# Shaping a minibinder against a cyclophilin-like protein from Vibrio

A loop-borne tryptophan is the most distinctive residue of this site on a cyclophilin-like fold protein from Vibrio. Nearby strands contribute tyrosines, phenylalanines and a glutamate. The starting design was a helical minibinder of 68 residues. All structures and binding outcomes here were predicted by computation, and none was measured.

Target sequence: MRQAYRFNQWVRCVLVSGVWMFPCIVNAEVNSAGLEENMVKIRFIFDDCSVSGTLKSSASTDDFVRQLPLTLDLQDYANTEKIAYLPNKLTREGAPSGTQSKAGDISYYAPWGNLVIFYKDFGYASGLIKLGQIDDGIHCFISKETNSVTIEKVN

Starting binder: QSFEERMLRLRREFGDRLDENEGDEEKRAEILEEFSQEVLKLAEEYKDDPEKQKMIIQLFKLMLEQVQ

Every target residue discussed is numbered 75 or higher, and lower numbers belong to the binder. Helix 1 of the binder initially ran past the target's Tyr77, Glu81, Tyr109, Trp112 and Phe122, while helix 3 also met Tyr77 and Trp112. Each trial was built on the best design so far and compared with it.

## Trial 1: R11A

With R11A, computed binding went down sharply. Arg11, in helix 1, had lain against the target's Tyr77 and Trp112, formed a salt bridge with Glu81 and hydrogen-bonded to Asn114. The variant could not be placed reliably, probably because alanine offers neither the reach nor the charge for that role.

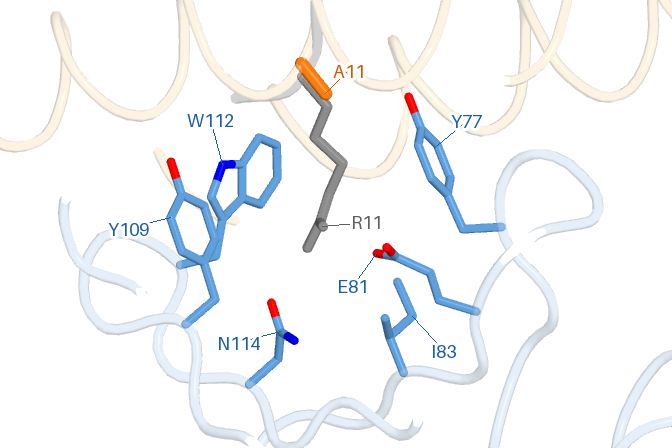
R11A is laid onto the earlier pose near Tyr77, Glu81 and Trp112, with the old side chain gray, the new one orange and target residues blue. Only one of the repeated predictions is pictured each time, with dashes for its possible hydrogen bonds; some don't hold up in repeat predictions, and the text doesn't count them.

## Trial 2: R11W

R11W was predicted to be very damaging, and left the binding position uncertain. Tryptophan has ample surface for aromatic neighbours, but it is rigid and cannot form a salt bridge with the target's Glu81. Size alone seemed no substitute for a flexible, positive side chain.

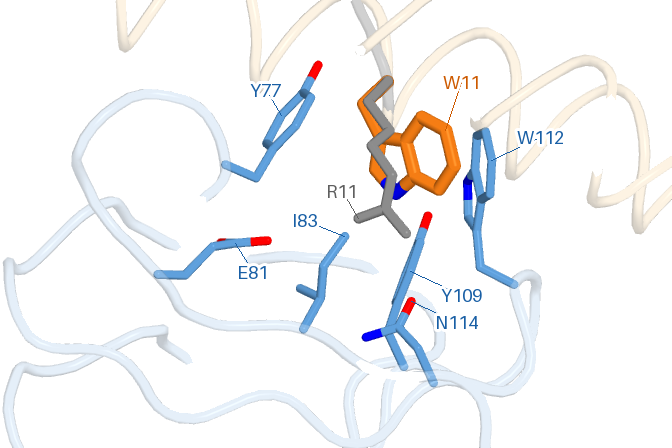
R11W is overlaid on the earlier pose beside the target's Tyr77, Glu81 and Trp112.

## Trial 3: L8M/R12K

Predicted affinity decreased steeply with L8M/R12K. In helix 1, Leu8 had nestled among the target's Tyr77, Ala78, Thr80 and Phe122, while Arg12 paired with Glu81 and touched Tyr109 and Ala125. Both replacements kept the general chemistry but altered shape, and no dependable arrangement emerged. Either could have been responsible.

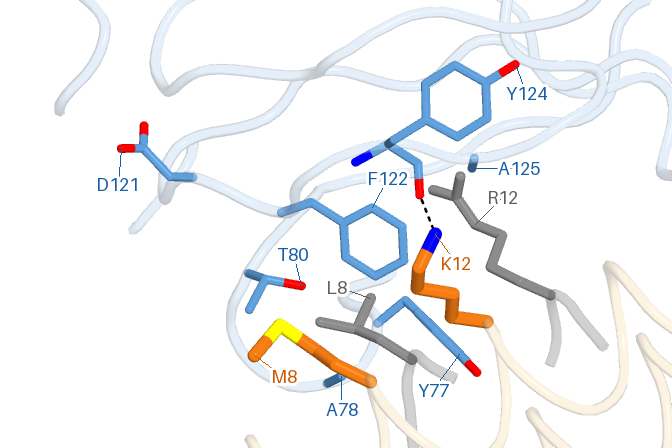
L8M/R12K is shown with the target's Tyr77, Thr80, Phe122 and Ala125.

## Trial 4: L8A/R12S/L59I

The modelled interface deteriorated greatly under L8A/R12S/L59I. Ala8 retained only the target's Phe122, and Ser12 lost the Glu81 salt bridge and merely grazed Tyr109. Ile59, in helix 3, still met Tyr77, as leucine had. The binder shifted, plausibly because the shortened side chains left space unfilled, and new contacts elsewhere did not compensate.

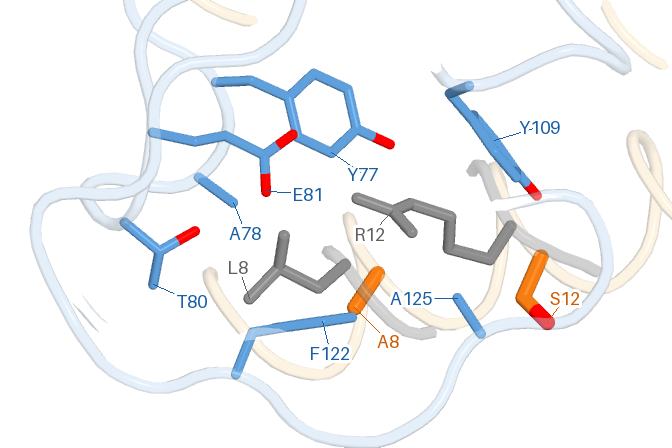
L8A and R12S appear with the target's Tyr77, Glu81, Tyr109 and Phe122.

## Trial 5: R11W/Q66R

For R11W/Q66R, computed binding fell far, with no credible docking. Gln66, near the end of helix 3, had rested on the target's Trp112. Arginine can stack on such a ring, but here it did not rescue R11W, which had already been damaging alone.

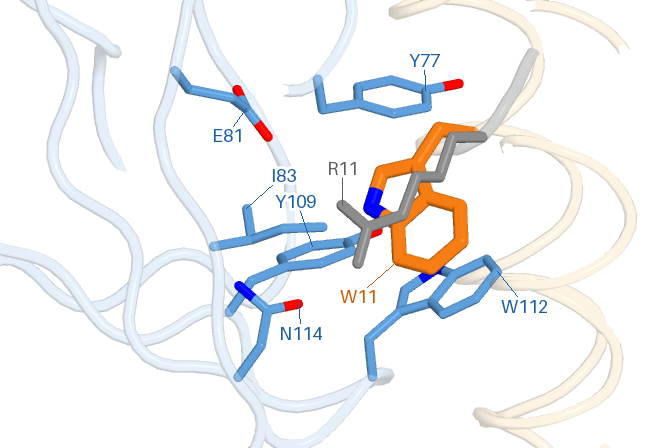
R11W is superimposed on the earlier pose among the target's Tyr77, Glu81 and Trp112.

## Trial 6: L8A/R12H/D16Y

L8A/R12H/D16Y brought a large decrease in predicted affinity. It shortened Leu8, removed the arginine paired with the target's Glu81, and replaced Asp16, a helix 1 residue hydrogen-bonded to Tyr109. The resulting complex was too uncertain to interpret, and the replacements could not be judged separately.

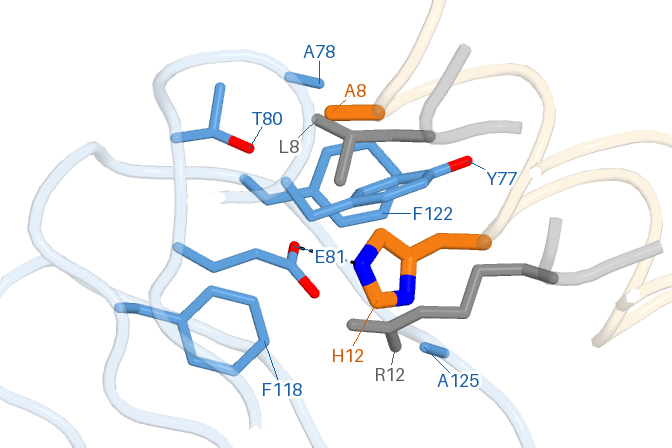
R12H and L8A are drawn with the target's Tyr77, Glu81, Phe118 and Phe122.

## Trial 7: R9K

R9K was predicted to be strongly damaging. Arg9, in helix 1, had only brushed the target's Phe122, and lysine made no persistent contact. Elsewhere, Arg12 gained contact with Phe122 and Leu62 with Tyr85. These changes did not explain so large a loss.

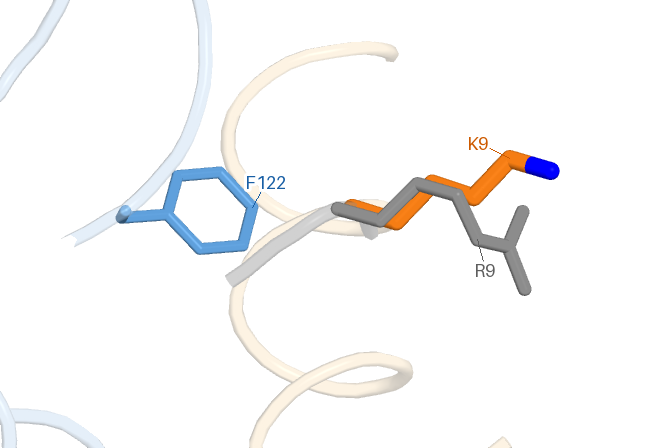
R9K is shown beside the target's Phe122.

## Trial 8: E5R/G15T/L62A

With E5R/G15T/L62A, the modelled interface deteriorated severely and lost any well-defined placement. In helix 1, Glu5 had touched the target's Phe122, and Gly15 had skimmed Pro111 and Trp112. Leu62, in helix 3, had leaned on Tyr77 and Trp112. Charge reversal, crowding at the glycine or lost hydrophobic surface could each have contributed.

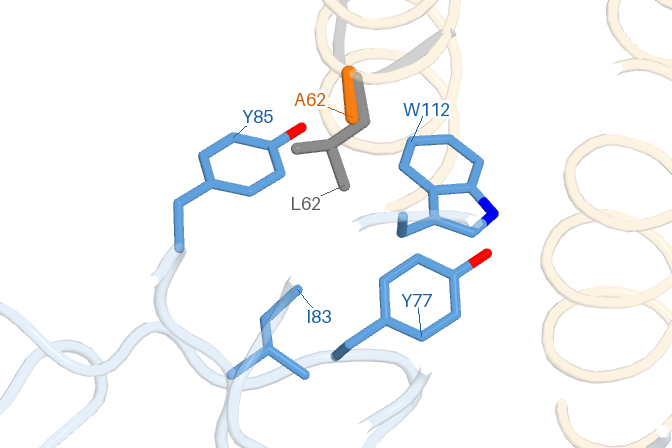
L62A is laid onto the earlier pose near the target's Tyr77, Ile83, Tyr85 and Trp112.

## Trial 9: D16Y

Computed binding went up with D16Y, which was carried forward. Aspartate's hydrogen bond to the target's Tyr109 gave way to glancing contacts with Tyr109 and Pro111. Arg11 lost its Glu81 salt bridge but hydrogen-bonded to Tyr85, and Arg12 moved from Tyr109 toward Ser101 and Phe122.

The gain may have come from this rearrangement, since the new ring touched so little. The same replacement had been part of trial 6, a reminder that a combination can conceal a useful change.

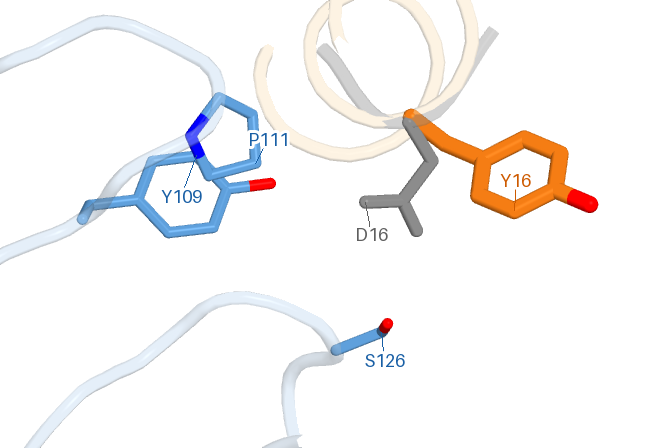
D16Y is shown with the target's Tyr109, Pro111 and Ser126.

## Trial 10: R12E/L18E/M63F

Predicted affinity dropped heavily with R12E/L18E/M63F, and the binder found no convincing position. Arg12 had been hydrogen-bonding to the target's Ser101 and the backbone of Gly123 and Tyr124. Leu18, in helix 1, had touched Trp112, and Met63, in helix 3, had grazed Tyr85. Glutamate at 12 might have been repelled by Glu81, though that replacement was not isolated.

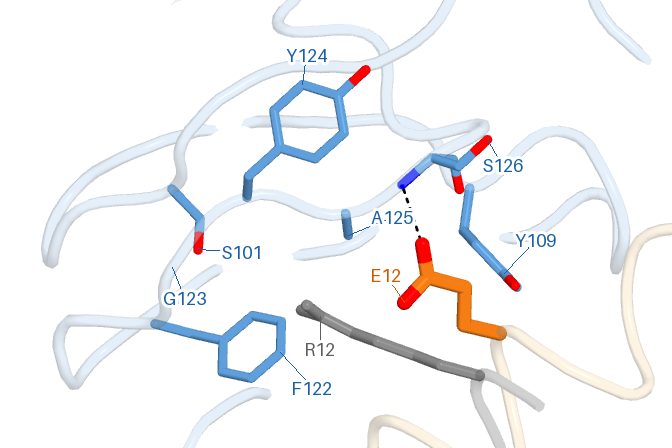
R12E appears with the target's Ser101, Phe122, Gly123, Tyr124 and Ala125.

## Trial 11: E4M/L62W/E65T

E4M/L62W/E65T was predicted to be highly damaging, leaving the complex unresolved. Glu4, early in helix 1, had touched the target's Ala78 and hydrogen-bonded to Asn79. In helix 3, Leu62 now lay against Gln75, Tyr77 and Ile83, and Glu65 against Tyr85. A lost polar contact or an oversized tryptophan were both possible causes.

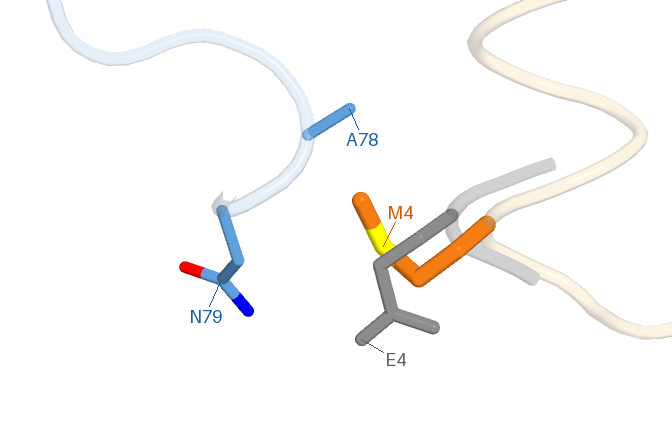
E4M is overlaid on the earlier pose next to the target's Ala78 and Asn79.

## Trial 12: L8Y/L62Y

Under L8Y/L62Y, computed binding went down a long way. Both binder leucines had touched the target's Tyr77, from different helices. No trustworthy model of the complex remained, perhaps because at least one position could not accommodate a larger ring with a polar tip.

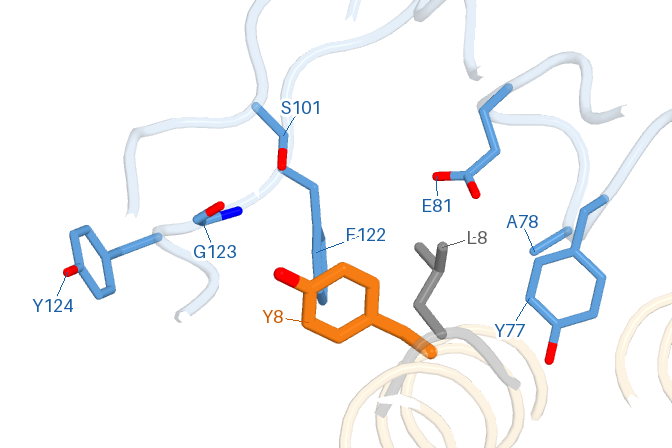
L8Y is superimposed on the earlier pose near the target's Tyr77, Ala78, Glu81 and Phe122.

## Trial 13: E4Y

The modelled interface deteriorated drastically with E4Y alone, and its geometry became unreliable. Glu4 had met the target's Ala78 and Asn79 loop. The result suggested that this spot suited a small or flexible acidic side chain better than a bulky ring.

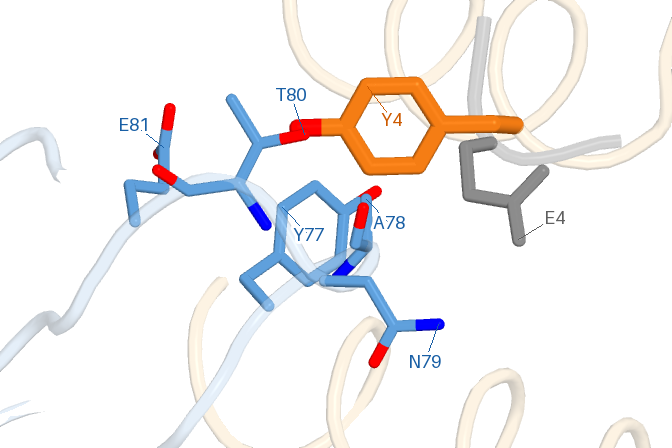
E4Y is laid onto the earlier pose beside the target's Ala78, Asn79 and Thr80.

## Trial 14: R9Q/R12Y

Predicted affinity increased greatly with R9Q/R12Y, and both replacements were kept. Gln9, like arginine, scarcely reached the target's Phe122. Tyr12 gave up arginine's hydrogen bonds around Ser101 and settled among Tyr109, Phe122, Ala125 and Leu128, hydrogen-bonding to Glu81. Arg11 also regained its Glu81 salt bridge.

Tyrosine plausibly suited this pocket because its ring covered hydrophobic surface while its hydroxyl satisfied the acid. The contacts pointed to Tyr12, but it was never tested without Gln9.

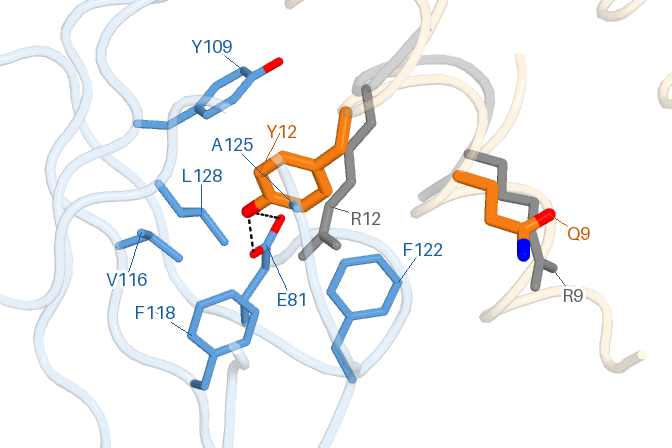
R12Y and R9Q are shown with the target's Glu81, Tyr109, Phe118, Phe122 and Leu128.

## Trial 15: M7D/D19I

M7D/D19I sent computed binding down markedly. In helix 1, Asp7 still touched and hydrogen-bonded to the target's Tyr77, but put a charge where methionine had been nonpolar. Ile19 kept the Pro111 contact while forfeiting aspartate's salt bridge with Arg92. Arg11 also lost its contacts with Ile83 and Asn114. Either replacement might have driven the decline.

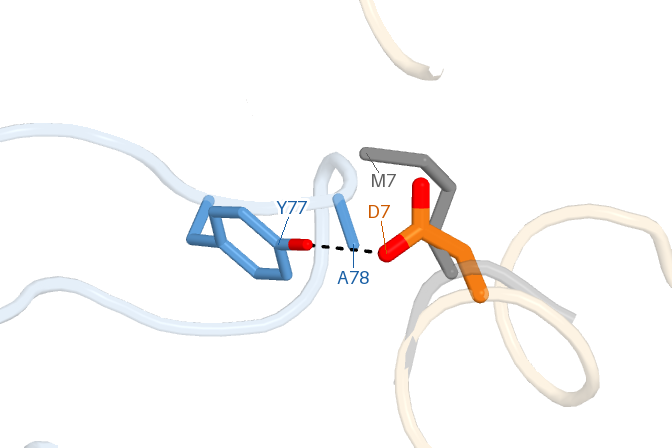
M7D is drawn with the target's Tyr77 and Ala78.

## Trial 16: R11K/M55Q/Q66N

R11K/M55Q/Q66N was predicted to be advantageous and became part of the best design so far. Lys11 preserved the contacts with the target's Tyr77, Trp112 and Glu81, while dropping those with Ile83 and Asn114. In helix 3, Gln55 only skimmed Ala78, which methionine had touched more fully. Asn66 kept glutamine's Tyr85 hydrogen bond and Trp112 contact, and also rested against Tyr85.

The source of the gain could not be singled out. Lysine did, however, retain the reach and charge that alanine and tryptophan had failed to combine.

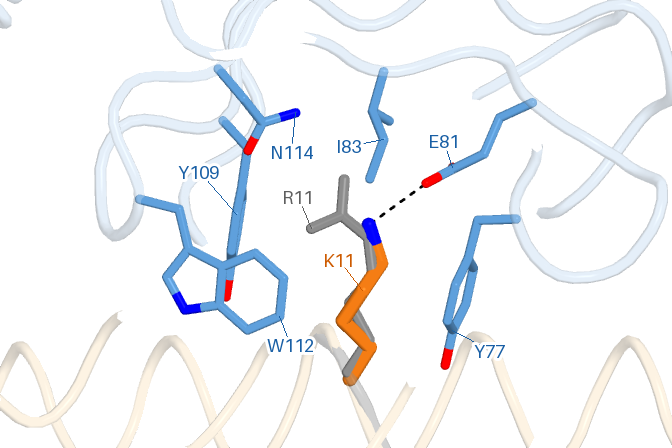
R11K appears among the target's Tyr77, Glu81, Trp112 and Asn114.

## Trial 17: D19Y

D19Y was predicted to be tolerated, without a clear gain, and was not kept. Tyrosine exchanged the salt bridge to the target's Arg92 for a hydrogen bond and side-chain contact, and still met Pro111. A negative charge thus appeared dispensable here when another polar contact took its place.

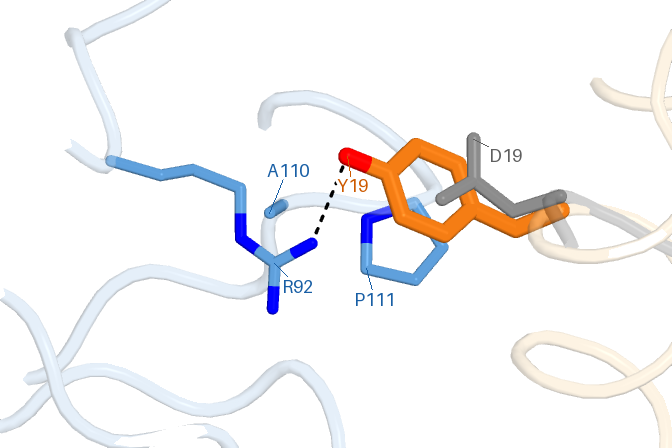
D19Y is shown with the target's Arg92, Ala110 and Pro111.

## Trial 18: E4D/Y16N

Computed binding stayed about level with E4D/Y16N, so neither replacement was adopted. Glu4 had by now touched only the target's Ala78, and Asp4 added a hydrogen bond to Asn79. Asn16 lost tyrosine's Gly127 contact but added hydrogen bonds to Tyr109 and the Ser126 backbone. Meanwhile, Tyr12 lost its Phe118 contact and its backbone hydrogen bond to Tyr109, so gains and losses may have cancelled.

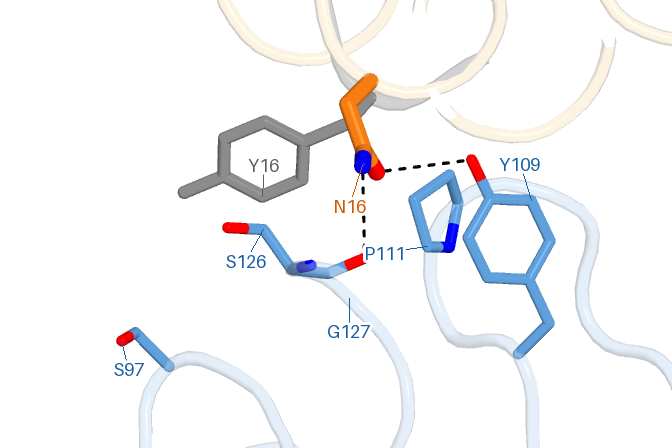
Y16N is drawn with the target's Tyr109, Pro111, Ser126 and Gly127.

## The resulting design

The best design overall came from trial 16 and carried R9Q/R11K/R12Y/D16Y/M55Q/Q66N. Its interface was modelled with confidence, and its predicted binding was far better than that of the start.

Final binder: QSFEERMLQLKYEFGYRLDENEGDEEKRAEILEEFSQEVLKLAEEYKDDPEKQKQIIQLFKLMLENVQ

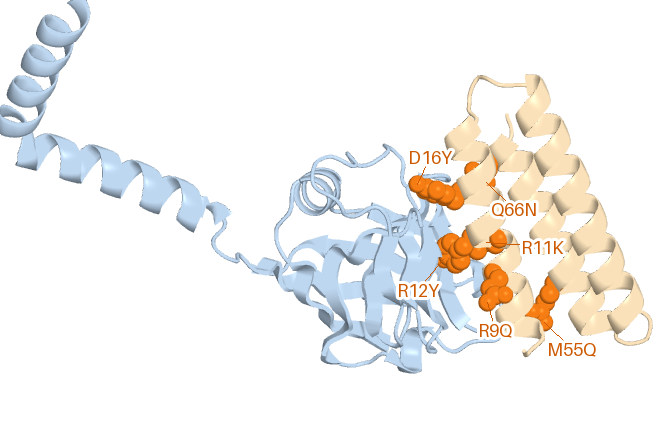
The final complex shows the target in pale blue and the binder in pale orange, with side chains that differ from the start as orange spheres.

## What this target wants

The predictions favored an interface centred on binder positions 8, 11 and 12. Position 11 called for a long, positive side chain touching the target's Tyr77 and Trp112 and pairing with Glu81. Tyrosine at 12, introduced with glutamine at 9, filled the pocket between Tyr109 and Phe122. Every variant that replaced Leu8 or Leu62, both against Tyr77, fared much worse, though always alongside other changes.

At the edges, the models favored an acid at binder position 4, tyrosine over aspartate at 16 (asparagine was tolerated together with Asp4), aspartate or tyrosine at 19 facing the target's Arg92, and an amide at 66 beside Tyr85. They argued most directly against alanine or tryptophan at 11, tyrosine at 4 and, for unexplained reasons, lysine at 9.